The target is a phosphoadenosine phosphosulphate reductase domain-containing protein from Eubacteriales.

Target sequence: MRYICNWSGGKDSTASIILAHENNEPLNIILFVEVMYDHKRGISGENPKHMAFIENTAKPLFESWGYQVVILRSAKDYLSFFNHIIQNPTKHKEHKGLRFGFPHTGTCGIKRDCKIKAINDFLKTFDEQVIQYIGICPEEHKRLTSLHKQENSMSLLEKYGFSEKMAMEKCREYGLLSPGYELSDRGGCWFCPNAKLDEHREIKKIFPEIWKEFVSLEKETDVANSIWNIYGKYTLQEIDRLLGKDDRNNPCQPF

Starting minibinder: MKRERSTRTATLRDPETGEDVTATFVLDRDEGVKNPSLSIDLGVPPSVYTLALREANRLLRRAAR

Backbone model:
């Protein structure tokens, strides 16, 4: 029997690991999948402060508790998704031969292809039965109903009655609240249309050439899904201009 | 200082092309920690992905003693 925690570095999955430690629940491996923007260049899709928390704060502590931490980077990344050539379109035959383009905002194809698939493929490599810990709080009834349909998955937050507020407090008690989550509760990738403006501003500041490249994807002409945020108010070009106005209105920057 | 880091590689045969590809694995062991941790950088084609993950699992089992 092997016990694996699906760990995003967020408060819920982190609290699950803490609960396993405090209550002597079986736990062998903590699995974190890092979503990449461009794997070849080593450009992460995760917030840099979040990755620093993962590698420098949480991982060493969990290892000191006797757990193995596995950080998995899939070769599948944002750019490979964007540049995937459509071979067999079902509804839009005119899309054959075009690059796929921007992922849909509803069901994130990046999460499906770069994180969930990588988790499932890793679990299939074990010969023994695997039990997964998934950080779902008791008040998340719909998610728990789906979880209970899975034979080999459970929630320690459900077992011990930990609400999202209690999970956050437990993480705070151990100094295990990711700074990347202080700006957003969603813990997603910086290229997502659901990311907050402050997260975009941070990426533009840290990786200005990568941000410029990302913004330029909206201008590509051989692309089936050419609209970055089909349900949102702003295009990616408009976001970039908003960030430029903020720079001009804050002249105290040392450059 | 407290952490020993070693790099392992595996040569994997791509079943679609017949070419060999190299997968890289980074093992971390802190002083006094019995079981090392593993970072897996899968810079391999999707066709060898399952083979690389099987090798990673094998390394984890071997390191766990």
């Amino acid at each position: 029997m092997r016990y694996i925690c699906n760990w995003s570095g967020g408060k819920d999955s982190t609290a699950s690991i803490i609960l396993a430690h405090e209550n002597n629940e079986p736990l062998n491996i903590i699995l974190f999948v890092e979503v990449m923007y461009d794997h070849k260049r080593g450009i992460s899709g995760e917030n840099p402060k979040h990755m620093a928390f993962i590698e420098n704060t949480a991982k060493p502590l969990f290892e000191s508790w006797g757990y193995q931490v596995v950080i998995l980077r899939s070769a599948k990344d944002y750019l490979s998704f964007f540049n995937h050539i459509i071979q067999n379109p079902t509804k839009h035959k005119e899309h054959k031969g075009l690059r796929f383009g921007f992922p849909h905002t509803g069901t994130c194809g990046i999460k499906r292809d770069c994180k969930i698939k990588a988790i499932n493929d890793f679990l299939k490599t074990f010969d023994e039965q695997v039990i997964q810990y998934i950080g779902i709080c008791p008040e998340e009834h719909k998610r728990l109903t789906s979880l209970h349909k899975q034979e080999n998955s459970m929630s320690l937050l459900e077992k011990y009655g930990f609400s999202e507020k209690m999970a956050m407090e437990k993480c705070r008690e151990y100094g295990l609240l990711s700074p990347g989550y202080e700006l957003s509760d969603r813990g997603g990738c910086w290229f997502c249309p659901n990311a907050k403006l402050d997260e975009h501003r941070e990426i533009k500041k840290i990786f200005p050439e990568i941000w410029k490249e990302f913004v330029s994807l909206e201008k590509e002409t051989d692309v089936a899904n050419s609209i970055w945020n089909i349900y949102g108010k702003y295009t990616l070009q408009e976001i970039d201009r908003l960030l430029g106005k903020d720079d001009r209105n804050n002249p105290c920057q040392p450059f | 200082m407290k952490r020993e880091r070693s790099t392992r590689t595996a040569t994997l045969r791509d079943p679609e092309t017949g070419e060999d590809v190299t997968a890289t694995f980074v093992l971390d062991r802190d002083e006094g920690v019995k079981n090392p941790s593993l970072s897996i950088d899968l810079g391999v084609p999707p066709s060898v992905y399952t083979l690389a993950l099987r090798e990673a699992n094998r390394l984890l089992r071997r390191a766990a003693r």

All structures and outcomes here are computed, and none has been confirmed by experiment.

## Mutant 1: S37→W

The starting binder is our first template. Its S37, on strand 3, hydrogen-bonds to target E63 and the backbone of target V69. What happens if it becomes tryptophan?

Prediction: The modelled interaction gets weaker, and the binder's placement becomes uncertain. A bulky ring probably cannot stand in for the small hydroxyl.

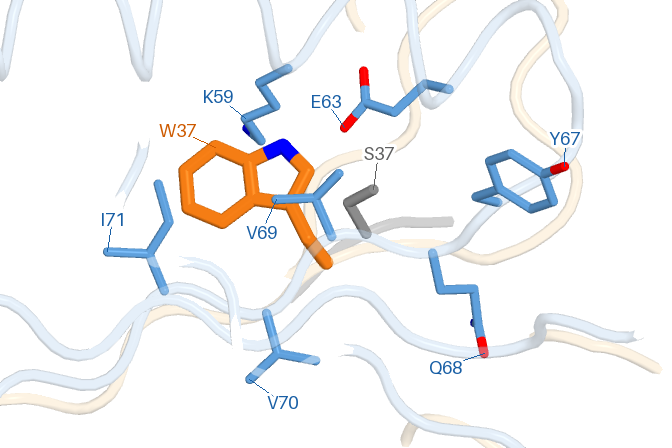
S37→W overlaid on the template's pose, with the old side chain gray, the new one orange and target residues, including E63 and V69, blue. Each close-up shows one of several predicted models, with close polar atoms joined by dashes; some don't hold up in repeat predictions, and the text doesn't count them.

## Mutant 2: L53→Q

On the binder's helix, L53 rests against target L72, D121 and F122. How does glutamine fare here?

Prediction: This mutant is predicted to bind more weakly. Its contacts are uncertain, but a polar amide is probably a poor partner for target L72 and F122.

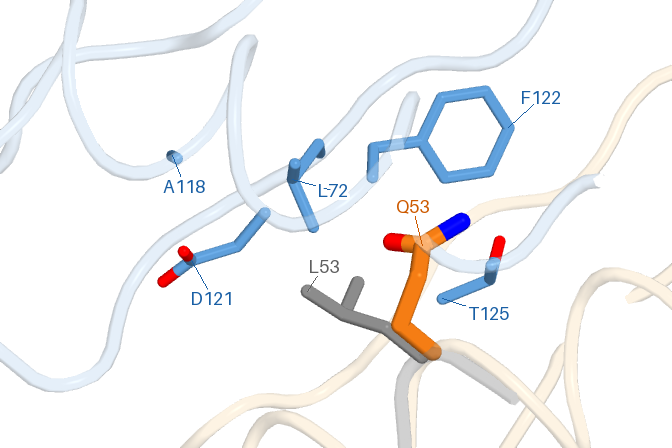
L53→Q overlaid on the template's pose, near target L72, D121 and F122.

## Mutant 3: R58→A

Binder R58, also on the helix, has no lasting contact with the target. Does trimming it to alanine matter?

Prediction: Expected binding is about the same. Alanine makes no steady contact either, suggesting that the position lies outside the interface. The template keeps arginine.

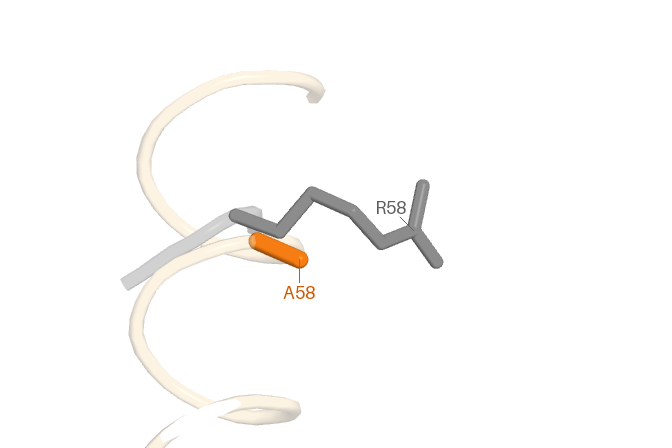
R58→A, with no target residue near enough to show.

## Mutant 4: S37→W and V44→Y

Binder S37 bonds to target E63 and V69, while V44, in a binder loop, has no regular partner. What if they become tryptophan and tyrosine?

Prediction: The pair is predicted to bind more weakly, with no reliable placement. S37→W alone behaves similarly, so it may account for the loss.

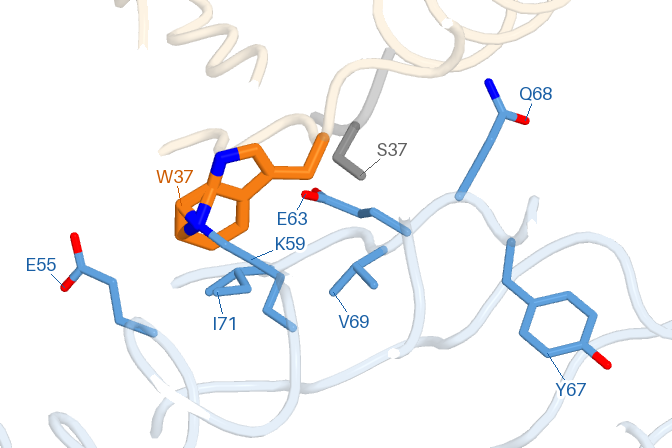
S37→W beside target K59, E63 and V69.

## Mutant 5: D28→V and L42→K

Binder D28, on strand 2, forms a salt bridge with target K59. Binder L42, in a loop, touches target L72 and pairs backbones with target R73. What do valine and lysine do?

Prediction: The modelled interaction gets far weaker, and no arrangement is dependable. Valine cannot form the bridge and lysine may bring charge against a nonpolar neighbour, but their effects cannot be separated.

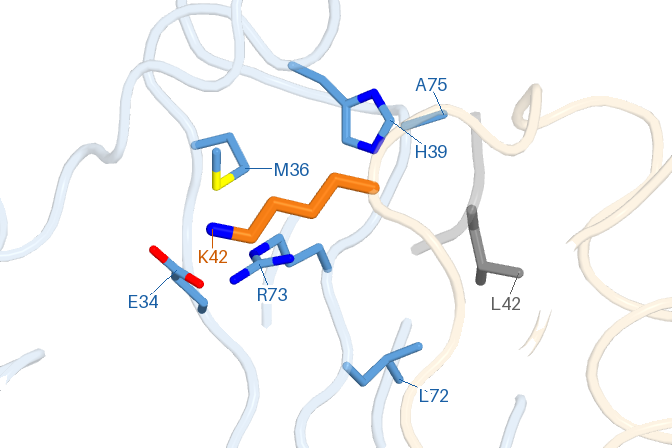
L42→K overlaid on the template's pose, near target H39, L72 and R73.

## Mutant 6: S37→M

Methionine is slimmer and more flexible than tryptophan. Can it replace binder S37 against target E63 and V69?

Prediction: Weaker binding is expected, and the new contacts are unresolved. Flexibility apparently does not compensate for added size and a missing hydroxyl.

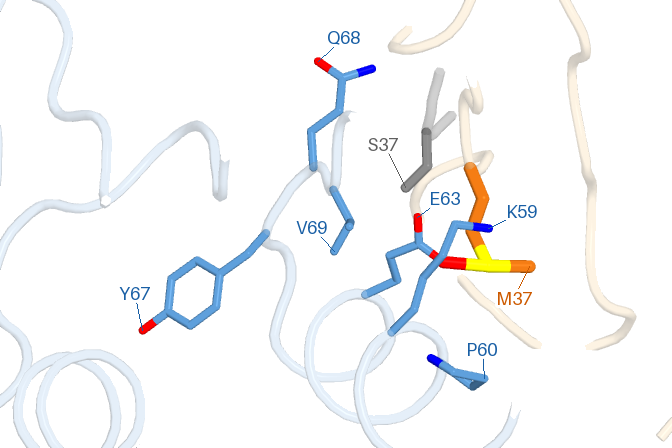
S37→M beside target E63, Q68 and V69.

## Mutant 7: L53→I

Binder L53 meets target L72, D121 and F122. Does it matter if we use its isomer, isoleucine?

Prediction: The modelled interaction weakens, leaving the binder's position in doubt. Isoleucine is also hydrophobic but branches nearer the backbone, so shape or helix preference probably counts too.

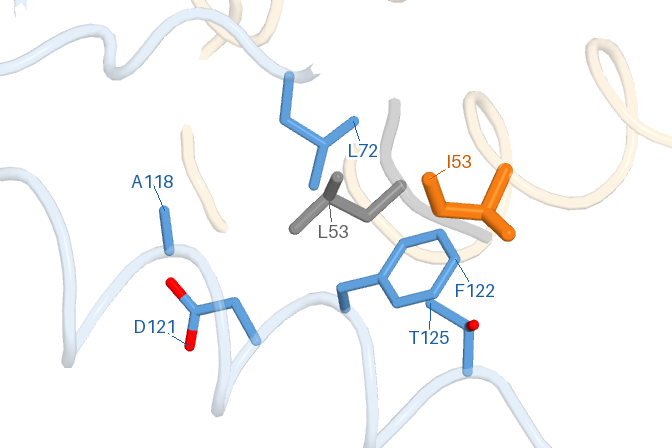
L53→I near target L72, D121 and F122.

## Mutant 8: R54→K

R54, on the binder's helix, leans on target T125. What changes with lysine?

Prediction: Computed binding holds level. Lysine also reaches target T125, so either long, positive side chain seems adequate. The mutation is not carried forward.

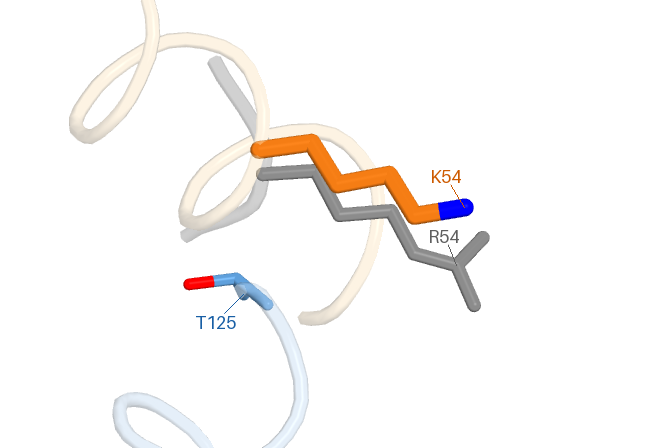
R54→K next to target T125.

## Mutant 9: L42→W

Binder L42 touches target L72 and shares a backbone hydrogen bond with target R73. How does the loop respond to tryptophan?

Prediction: The mutant is predicted to bind about as tightly as the template, which stays unchanged. W42 lies against target R73, and binder Y49 gains a hydrogen bond to that residue's backbone. This may offset the loss of leucine's contacts and of the bonds from binder I40 and D41 to target R73 and H39, respectively.

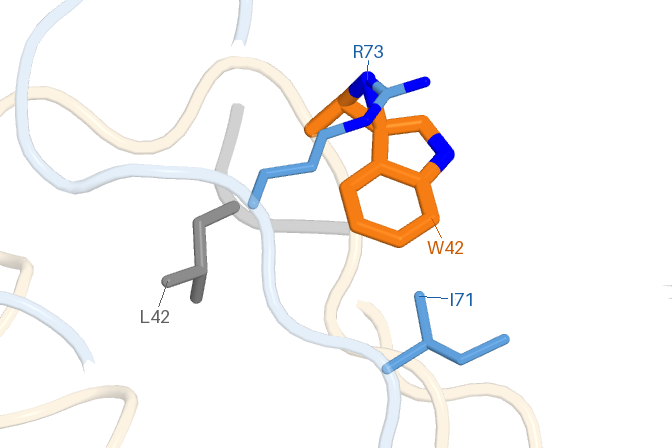
L42→W near target I71 and R73, with the old binder overlaid on the new pose.

## Mutant 10: L53→E

Suppose binder L53, set against target L72, D121 and F122, becomes glutamate. What follows?

Prediction: Binding is predicted to be far weaker, with no trustworthy placement. A negative charge beside nonpolar residues and the acidic target D121 would explain why this costs more than glutamine or isoleucine.

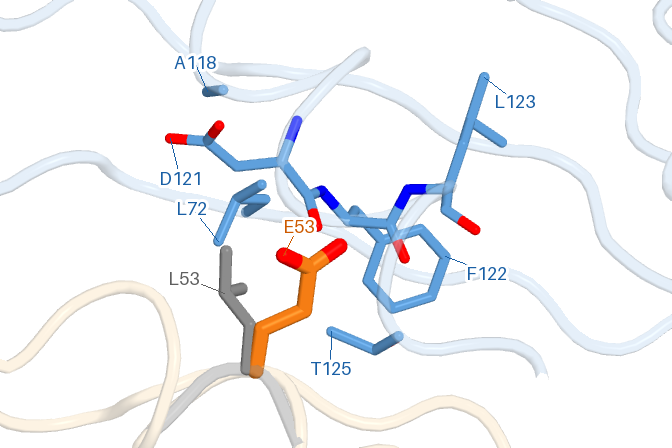
L53→E overlaid on the template's pose, near target L72, D121 and F122.

## Mutant 11: T50→F

T50, on the binder's helix, only grazes target T125. What would you expect from phenylalanine?

Prediction: This mutant is predicted to bind more tightly and becomes the template. The ring lies across target K124 and T125, although binder R54 loses its contact with T125. The larger side chain probably covers nonpolar parts of those residues that threonine leaves exposed.

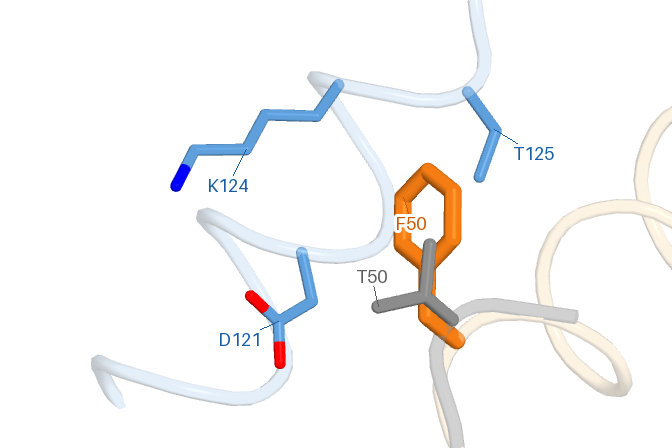
T50→F beside target D121, K124 and T125.

## Mutant 12: D30→L

Binder D30, on strand 2, sits near target E63, which is also negative. How does leucine compare?

Prediction: The modelled interaction gets stronger, and L30 joins F50 in the template. Leucine settles against target P60 and E63, probably replacing repulsion with nonpolar contact. Elsewhere, binder V33 meets target E63 and binder R54 regains target T125, while binder L60 and R61 let go of target F122 and E128, respectively.

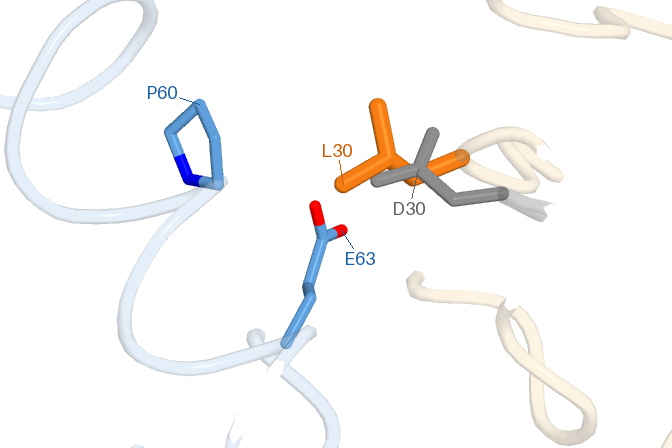
D30→L beside target P60 and E63.

## Mutant 13: D28→E and F50→W

Binder D28 bridges to target K59 and now lies near target E63, while binder F50 covers target K124 and T125. What if both grow, to glutamate and tryptophan?

Prediction: Weaker binding is predicted, so neither mutation is kept. E28 retains the salt bridge, W50 touches the same partners as phenylalanine, and binder L60 regains target F122. These contacts do not explain the loss.

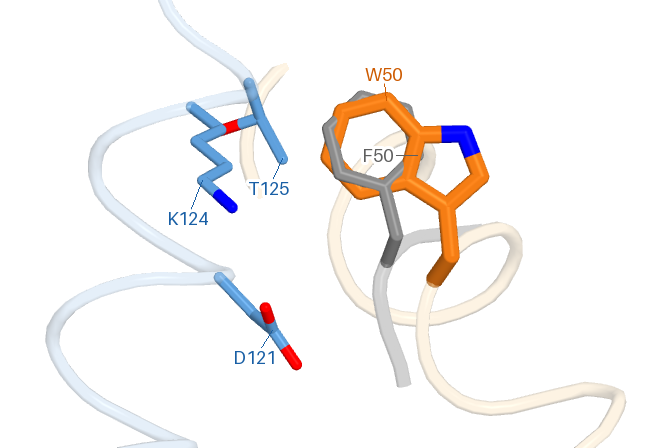
F50→W beside target D121, K124 and T125.

## Mutant 14: N57→F

N57, on the binder's helix, hydrogen-bonds to the side chain and backbone of target T125 and touches target F126. Does phenylalanine suit this spot?

Prediction: The modelled interaction becomes much weaker. The ring still meets target F126, but the hydrogen bonds vanish, and binder L60 shifts from target V70 to Q68. Asparagine's amide probably anchors this part of the helix.

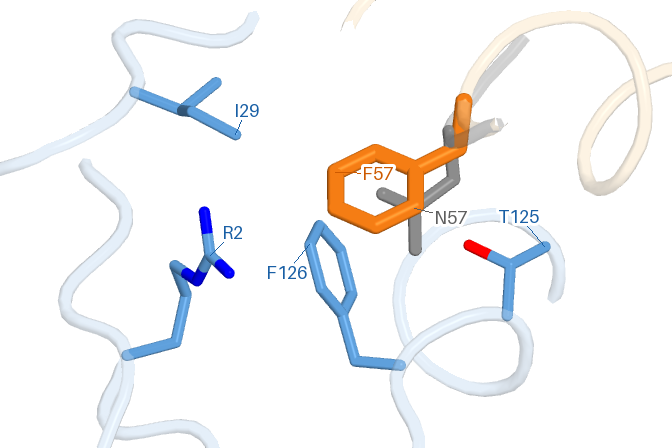
N57→F near target R2, I29, T125 and F126.

## Mutant 15: S37→E

Binder S37 still bonds to target E63 and the backbone of V69. Glutamate can also form hydrogen bonds, so how does it fare?

Prediction: It is predicted to bind far more weakly and cannot be placed reliably. Glutamate is longer, cannot donate a hydrogen bond when charged, and probably repels target E63.

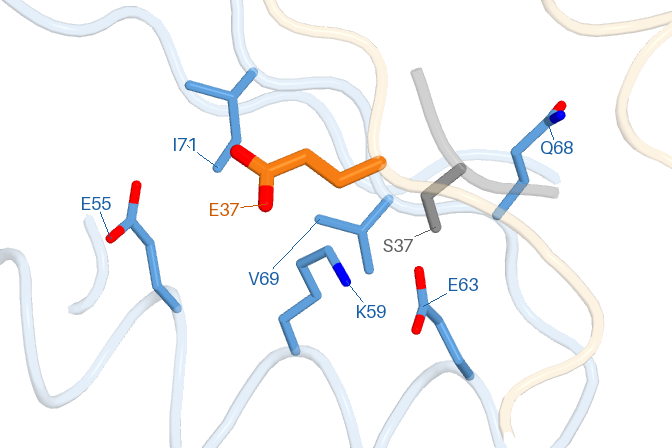
S37→E beside target K59, E63 and V69.

## Mutant 16: S37→R and L42→Y

Now arginine replaces binder S37, the partner of target E63 and V69. Tyrosine replaces binder L42, which in this template only brushes target H39 and R73. What is the combined effect?

Prediction: Much weaker binding is expected, with the geometry unresolved. Either mutation could contribute, but the result fits a need for a small hydroxyl at position 37, even when the alternative complements the charge of target E63.

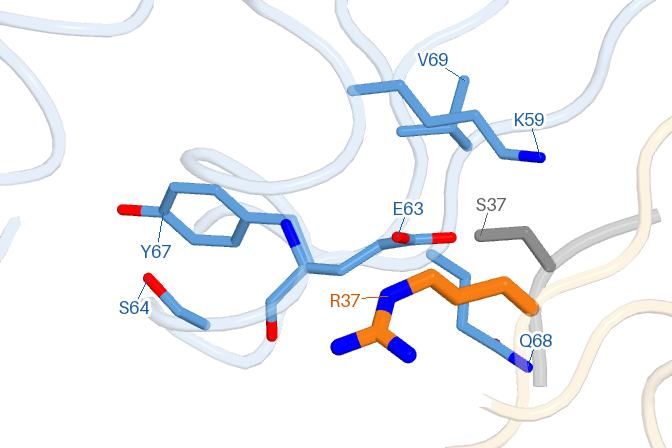
S37→R overlaid on the template's pose, near target K59, E63 and V69.

## Mutant 17: Y49→M and R62→E

On the binder's helix, Y49 now touches target A75, and R62 has no persistent partner. What do methionine and glutamate bring?

Prediction: The mutant is predicted to bind more tightly, and both mutations enter the template. M49 rests on target K117 and D121, while E62 makes no steady contact. Binder D41 and L42 also settle against target R73 and L72, respectively. Flexible methionine may fit the target helix better, though neither mutation is tested alone.

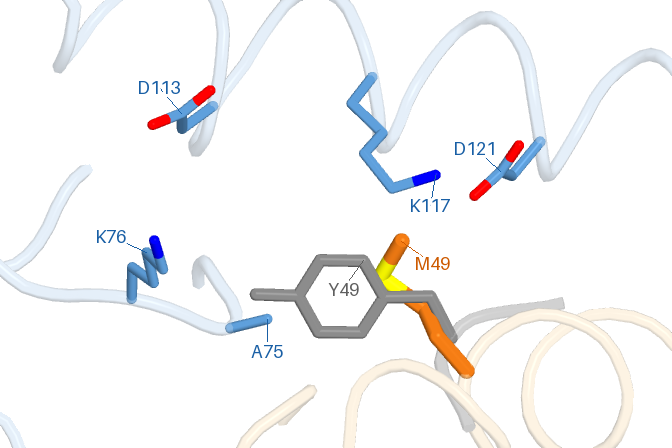
Y49→M near target A75, K117 and D121.

## What this target wants

Mutant 17 is the best design overall. It carries D30→L, Y49→M, T50→F and R62→E, and is predicted to bind far more tightly than the start.

Final sequence: MKRERSTRTATLRDPETGEDVTATFVLDRLEGVKNPSLSIDLGVPPSVMFLALREANRLLREAAR

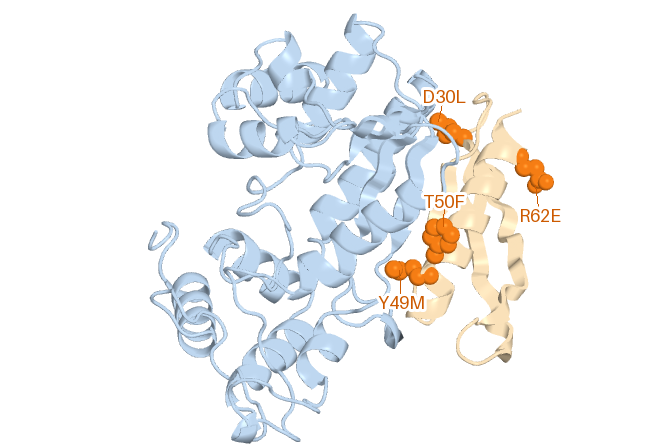
The final complex, with the target pale blue, the binder pale orange and side chains that differ from the start as orange spheres.

The predictions favor a binder whose strand 3 and following loop pair backbones with target V69, I71 and R73, through binder L38, I40 and L42. Binder position 37 does best as a small, hydrogen-bonding serine, and position 30 as a nonpolar leucine. Nearby, binder R3 and D28 form salt bridges with target E63 and K59.

On the binder's helix, they favor leucine at 53 against target L72 and F122, phenylalanine at 50 over target K124 and T125, and asparagine at 57 bonding to target T125. Methionine at 49 is supported only together with glutamate at 62. Positions 54 and 58 tolerate the changes tried.

They argue against larger side chains at binder position 37, polar or β-branched ones at 53, losing the hydrogen bonds at 57, and acids at 30 or 37, where the binder faces target E63.